Biochemist: The target is [ribosomal protein bS18]-alanine N-acetyltransferase from Negativicutes: MNLTFRKMVPEDASAVEIVEKACFSMPWSRQAFWEEASNDKTYYLLALDDTKVIGYVGVWILFDEAQITNVAVLPEYRNQKIGYRMMEKIMQISLQKGATAMTLEVRPSNDSALHLYEKLGFKSVGRRRNYYEDGEDAEIMWITDLAKCTNAEVI

The starting minibinder is: MSAREEVREGLEQAVRRLGLEDVDVEEVLPPDLSAADLTDESADEVIRRLSELKGKPRGLNRQVRRAFAEARYLR

The predicted pose of the binder on its target:
């Protein structure tokens, strides 16, 4: 595997849609990703194996708060720390863009994601009831001091 | 532009991202939404109304709350 990371551009929307469809039963559309890559309040980071897009993470930043929109890694590429590395990079990028805090939602049943986020410094602050399509609650997690949880090295 | 109109614009973007382009956002937006109503409770009501119409597509909560957060920031 020749793993690299780069910023999504709108022309990547078709490749991102392939990852999206492989990871989620109700995928966002190609047009939605094109619009997200074109939005000046968002940043999407791609993970690639050579030229193949194998994962992505997105963030939306309003004022000083960053909100993760989604994290996806193709099933055959999981458990190789790709999600962790994408999250480290999106945290660095968010800090550079002026974010001081970061939040996300995650299924309480997703133990691997919970452990990953806890390792990055996220802490649970509550739940939103009946959040997901199947009625599962969302665990709400925050890093309230992003600089303290973020490696200073730049991508 | 009024608080209601700002939220309405954000909801138009949200439904497009969620693949819900057929939804008329006026059907889910409270008729008398003021700046004081830019709250989590109002976002919950919009989420509830959208859920009744279309179910809960992935990201519904986040996209609706994004629309409300953006409207609050602009004020």

Structural biologist: Every structure and outcome here comes from prediction rather than measurement.

Biochemist: Binder Glu70 rests against target Trp60. Does Glu70His favour complex formation?

Structural biologist: Predicted formation is unaffected, so the start remains our reference. Histidine keeps that contact and adds target Lys41, without evident benefit.

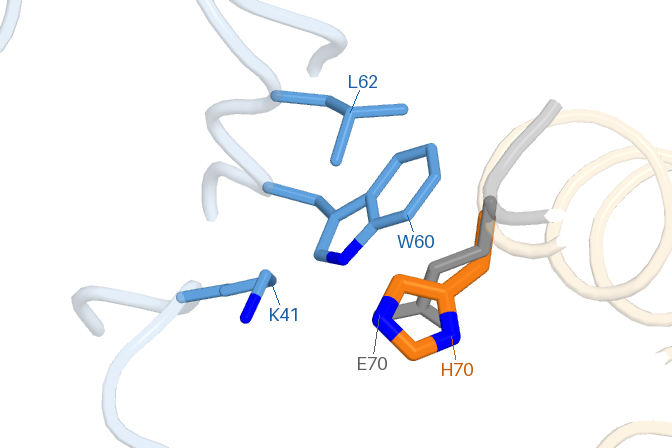
Glu70His, with the old side chain gray, the new one orange, and target Lys41, Trp60 and Leu62 blue. Dashes in these pictures mark polar contacts in a single prediction; a bond that most other predictions lack is treated as absent in the text.

Biochemist: Binder loop residue Arg58 pairs with target Glu20 and contacts Phe24 and Asn70, while binder Tyr73 meets target Leu62 and Phe63. How would affinity compare with Arg58Thr and Tyr73Asp?

Structural biologist: Predicted affinity is lower, with no reliable placement. Either losing the salt bridge or putting aspartate near target Asp64 and Glu65 could be responsible.

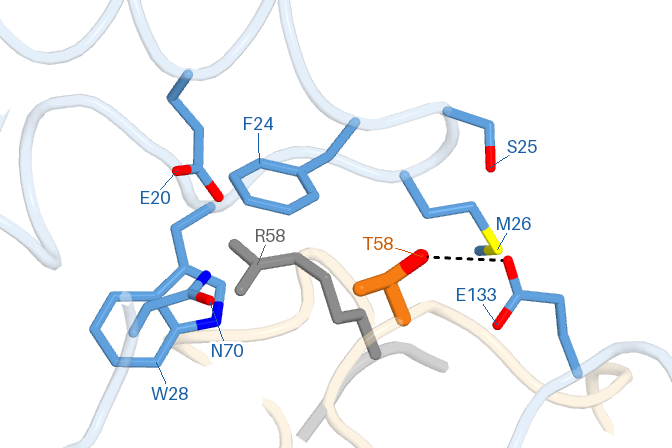
Arg58Thr beside target Glu20, Phe24 and Asn70.

Biochemist: Binder Ser42 has no lasting contact, and Asn61 touches target Tyr131. Is Ser42Ala with Asn61Ser worth synthesizing for tighter binding?

Structural biologist: Probably not; predicted binding is unchanged. Serine still reaches Tyr131, so a smaller side chain seems sufficient.

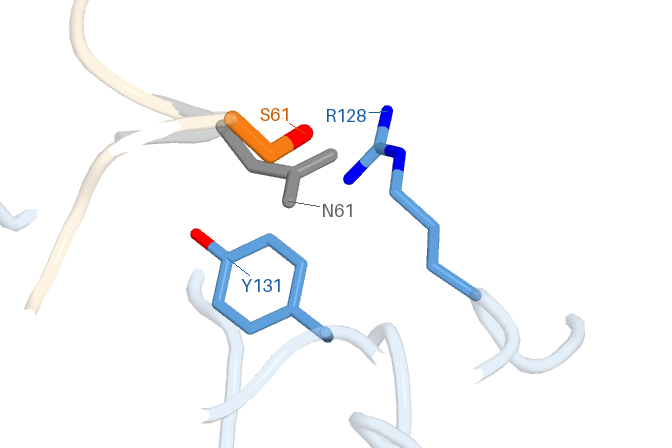
Asn61Ser beside target Arg128 and Tyr131.

Biochemist: In the binder's third helix, Arg62 pairs with target Glu105 and hydrogen-bonds to the target backbone at Ile68 and Thr69. Might Arg62Lys with Tyr73Arg bind more poorly?

Structural biologist: No; it is predicted to bind better and becomes the reference. Lysine keeps the Glu105 and Ile68 bonds. Arg73 retains tyrosine's contacts and adds salt bridges to target Asp64 and Glu65. That charge match plausibly helps, though neither mutation is tested alone.

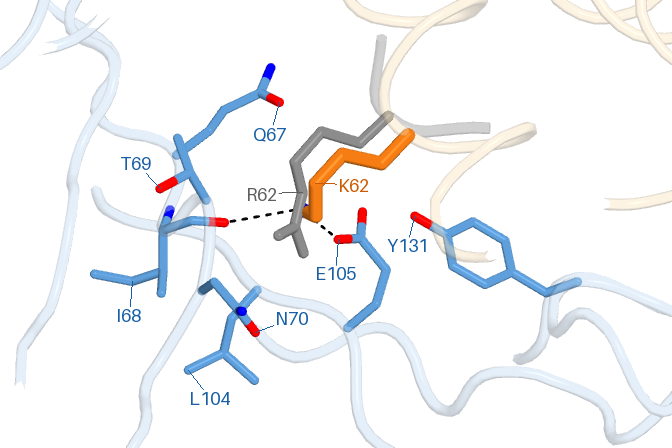
Arg62Lys beside target Ile68, Thr69 and Glu105.

Biochemist: Binder Lys56 bonds to the backbone of target Asn130 and lies against Tyr132 and Glu133. Binder Arg66 pairs with target Glu36 and touches Trp60. Do Lys56Leu and Arg66Asn favour the complex?

Structural biologist: They are predicted to disfavour it. Leucine only grazes the target, while asparagine keeps Trp60 but loses the salt bridge. Either loss could matter.

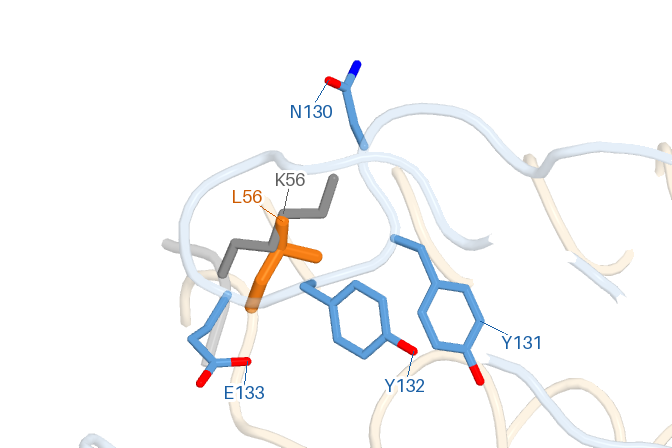
Lys56Leu beside target Asn130, Tyr132 and Glu133.

Biochemist: Imagine only Lys62Trp, replacing the binder's partner for target Glu105 and Ile68. How would affinity compare?

Structural biologist: Computed affinity is lower. Tryptophan lies against target Trp28 and Thr69, which apparently cannot repay the lost salt bridge and backbone hydrogen bond.

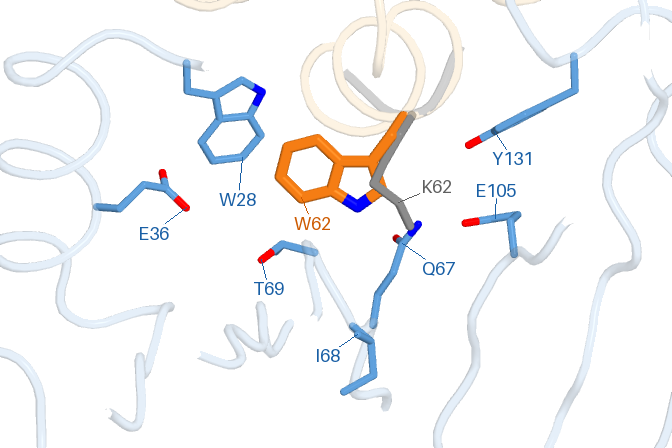
Lys62Trp beside target Trp28, Thr69 and Glu105.

Biochemist: Arg17, in the binder's first helix, meets target Trp28 and pairs with Glu36; binder Ala69 touches target Trp60. Is Arg17Leu with Ala69Thr worth making?

Structural biologist: Likely yes; predicted binding improves, making this the reference. Leucine gives up the salt bridge but fits against target Trp28, Ala32 and Glu36, while threonine keeps Trp60. Nonpolar packing may help, but the two contributions cannot be separated.

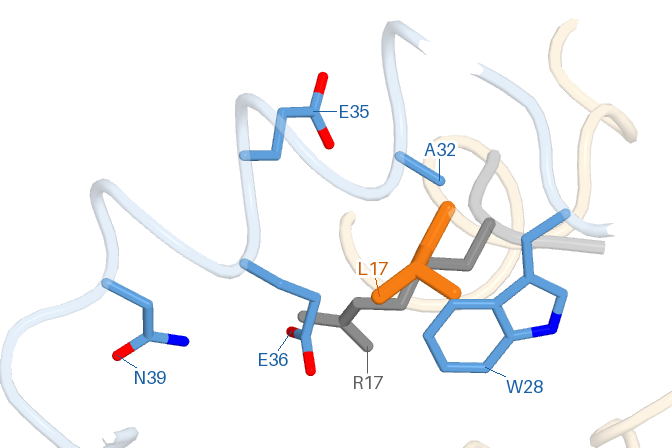
Arg17Leu beside target Trp28, Ala32 and Glu36.

Biochemist: Binder Arg16 now just brushes target Glu35, and binder Leu74 meets target Leu62 and Phe63. Might Arg16Lys with Leu74Met weaken binding?

Structural biologist: No; similar binding is expected, and the reference stays. Lysine pairs with Glu35 while methionine keeps only Phe63, so gain and loss may cancel.

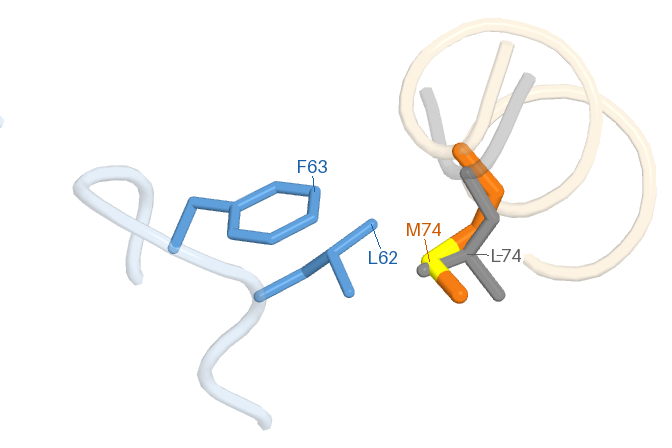
Leu74Met beside target Leu62 and Phe63.

Biochemist: Binder Leu17 sits against target Trp28, Ala32 and Glu36. Is the complex favoured or disfavoured by Leu17Phe?

Structural biologist: Favoured in the prediction, and this mutant becomes the reference. Phenylalanine meets the same three residues, and its broader aromatic ring probably covers them more fully.

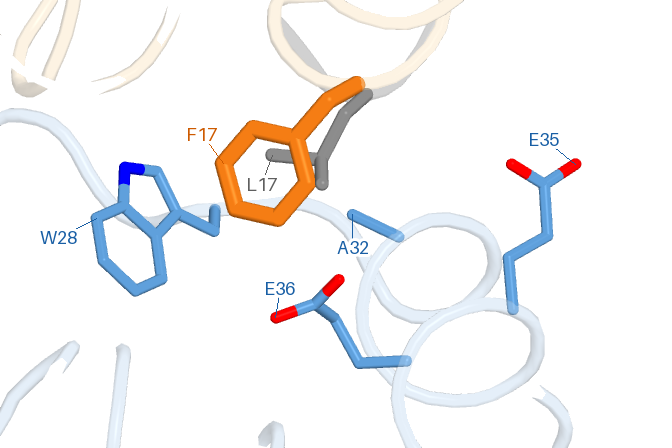
Leu17Phe beside target Trp28, Ala32 and Glu36.

Biochemist: Binder Arg58 and Arg66 pair with target Glu20 and Glu36, respectively. What happens to affinity with Arg58Asp and Arg66Ala?

Structural biologist: It is predicted to fall sharply, and no dependable arrangement emerges. Removing both positive charges and bringing a carboxylate near Glu20 probably suits this acidic surface poorly.

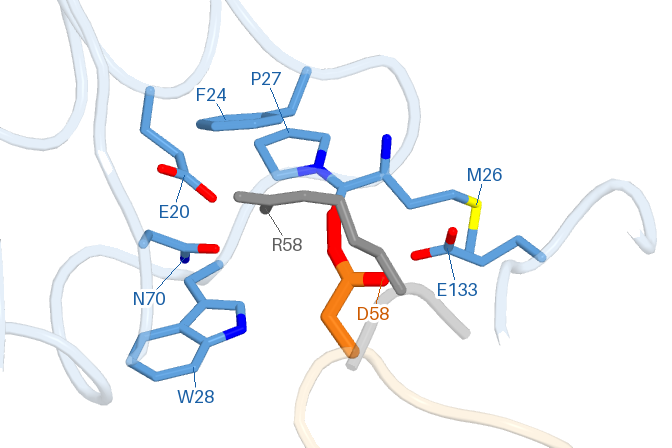
Arg58Asp beside target Glu20, Phe24, Met26 and Trp28.

Biochemist: Binder Pro57 skims target Met26 and Glu133, and binder Thr69 touches target Trp60. Would Pro57Arg with Thr69Ile merit synthesis?

Structural biologist: No, it is predicted to bind worse. Both positions keep their contacts, which explains little, although binder Lys56 loses target Tyr132. Proline may help shape the loop, or isoleucine may fit less well.

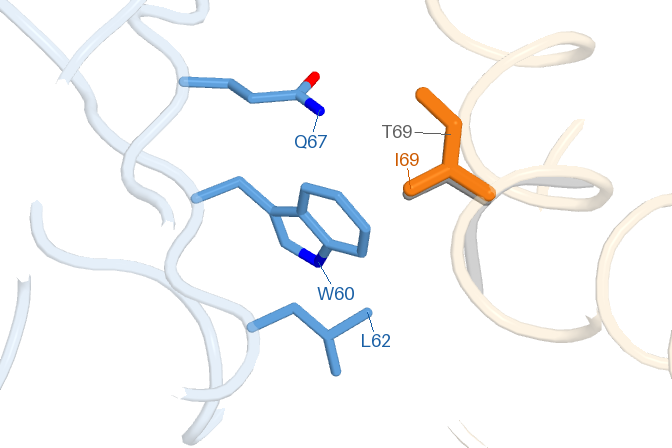
Thr69Ile beside target Trp60, Leu62 and Gln67.

Biochemist: Binder Lys62 and Arg66 form salt bridges to target Glu105 and Glu36. Might Lys62Thr with Arg66Trp bind more poorly?

Structural biologist: Yes, far poorer binding is expected. The binder cannot be placed reliably, perhaps because neither replacement can pair with those glutamates.

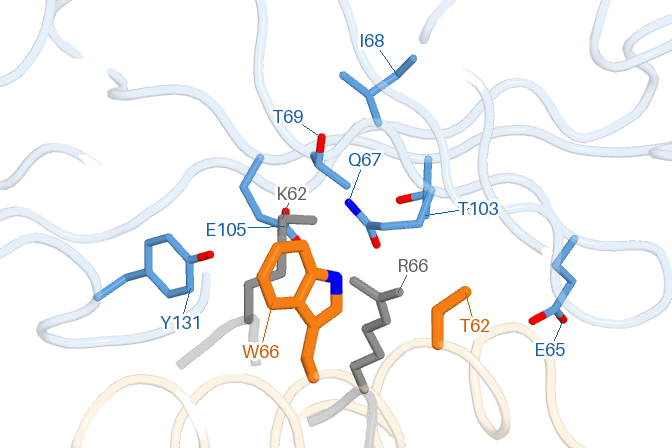
Arg66Trp and Lys62Thr with target Glu65, Ile68, Thr69 and Glu105.

Biochemist: Binder Arg58 and Lys62 each engage a target glutamate and the target backbone. Do Arg58Phe and Lys62Val favour association?

Structural biologist: They strongly disfavour it in the prediction, leaving no trustworthy pose. These hydrophobic side chains offer neither charge nor hydrogen-bond donors, which is the likely problem.

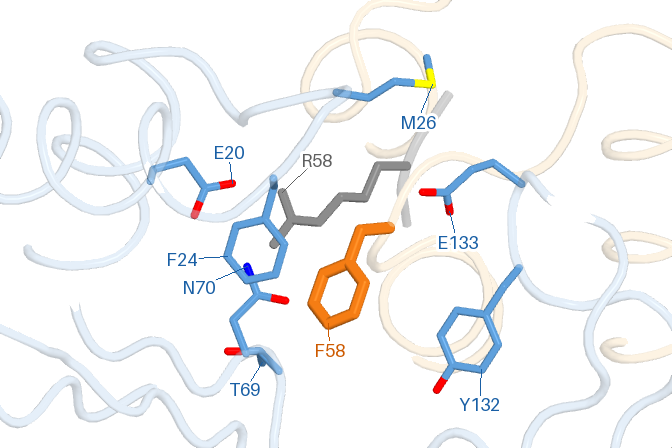
Arg58Phe beside target Glu20, Phe24 and Met26.

Biochemist: Binder Asn61 rests on target Tyr131 and bonds to its backbone. How would affinity compare with Asn61Gly alone?

Structural biologist: Predicted affinity is much lower. Glycine scarcely reaches Tyr131, and binder Asp40 and Glu70 lose their salt bridges. Since serine is tolerated in an earlier mutant, the cause may be having no side chain at all, or a loosened helix.

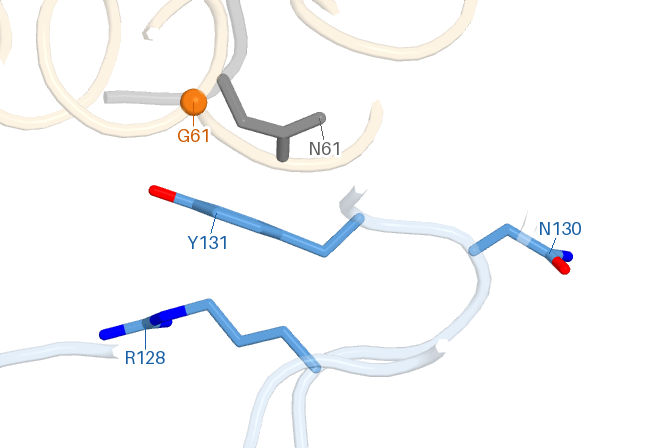
Asn61Gly beside target Arg128, Asn130 and Tyr131.

Biochemist: Binder Lys62 pairs with target Glu105, whereas binder Arg65 lies against the like-charged target Arg128. Is Lys62Leu with Arg65Asp worth making?

Structural biologist: No; predicted binding is far worse. Aspartate pairs with Arg128 but sits near Glu105, while leucine touches target Trp28 and Thr69 without lysine's polar bonds. Glu105 thus trades a partner for a repulsive neighbour, which may outweigh the new pairing.

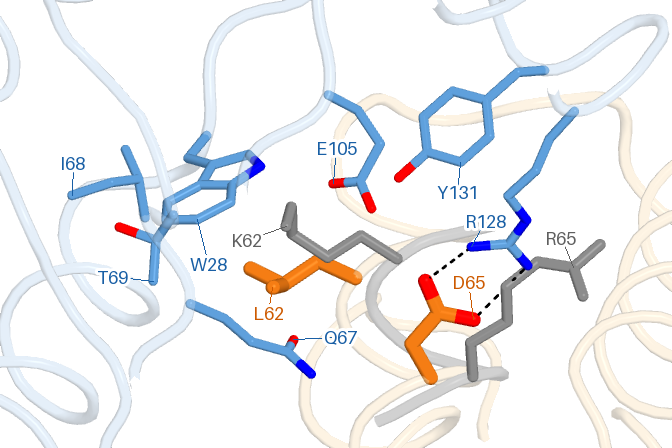
Lys62Leu and Arg65Asp beside target Trp28, Glu105 and Arg128.

Biochemist: Binder Phe17 covers target Trp28, Ala32 and Glu36, and binder Lys62 holds target Glu105. Might Phe17Arg with Lys62Gln weaken binding?

Structural biologist: Yes, poorer binding is expected. Arginine pairs with Glu36 but leaves Trp28. Glutamine hydrogen-bonds to Glu105 and the target backbone, yet carries no charge. Lost aromatic packing and lost charge could both contribute.

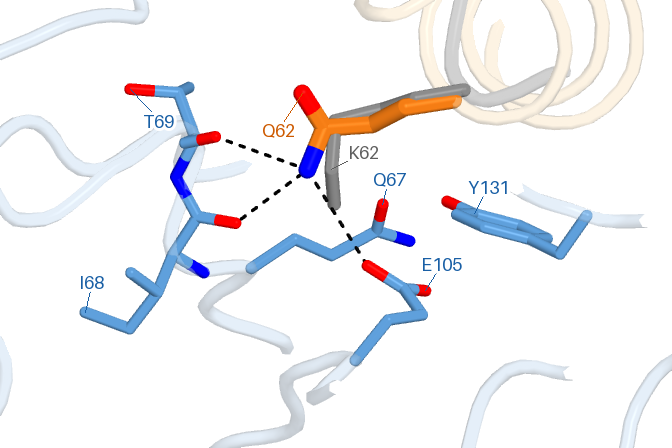
Lys62Gln beside target Ile68, Thr69, Glu105 and Tyr131.

Biochemist: Which design is best overall?

Structural biologist: The one carrying Arg17Phe, Arg62Lys, Ala69Thr and Tyr73Arg, predicted to bind far better than the start: MSAREEVREGLEQAVRFLGLEDVDVEEVLPPDLSAADLTDESADEVIRRLSELKGKPRGLNKQVRRAFTEARRLR

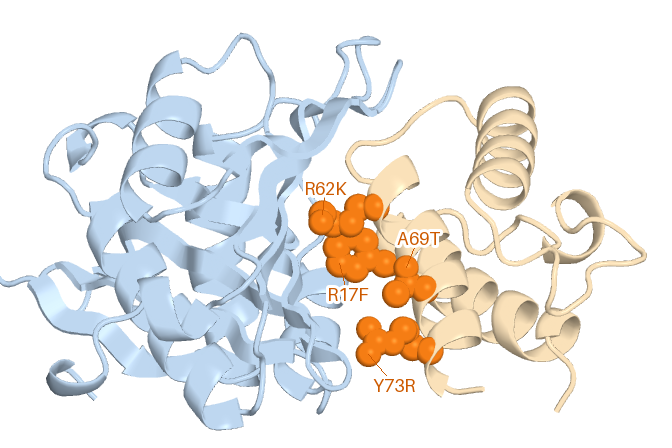
The final complex, with the target pale blue, the binder pale orange and the changed side chains as orange spheres.

Biochemist: What does this target want from a binder?

Structural biologist: The predictions favour long, positive side chains facing its acids: binder Arg58 at target Glu20, Lys62 at Glu105, Arg66 at Glu36, and Arg73 at Asp64 and Glu65, though most of that evidence comes from paired mutations. Single mutations support phenylalanine at binder position 17, against target Trp28 and Ala32, and keeping a side chain at 61, against target Tyr131. The best design also has binder Lys56 bonding to the target backbone and a compact residue at 69 against target Trp60.

The predictions argue against glycine at binder position 61, uncharged residues at 62, and combinations that strip the positive charge from 58 or 66.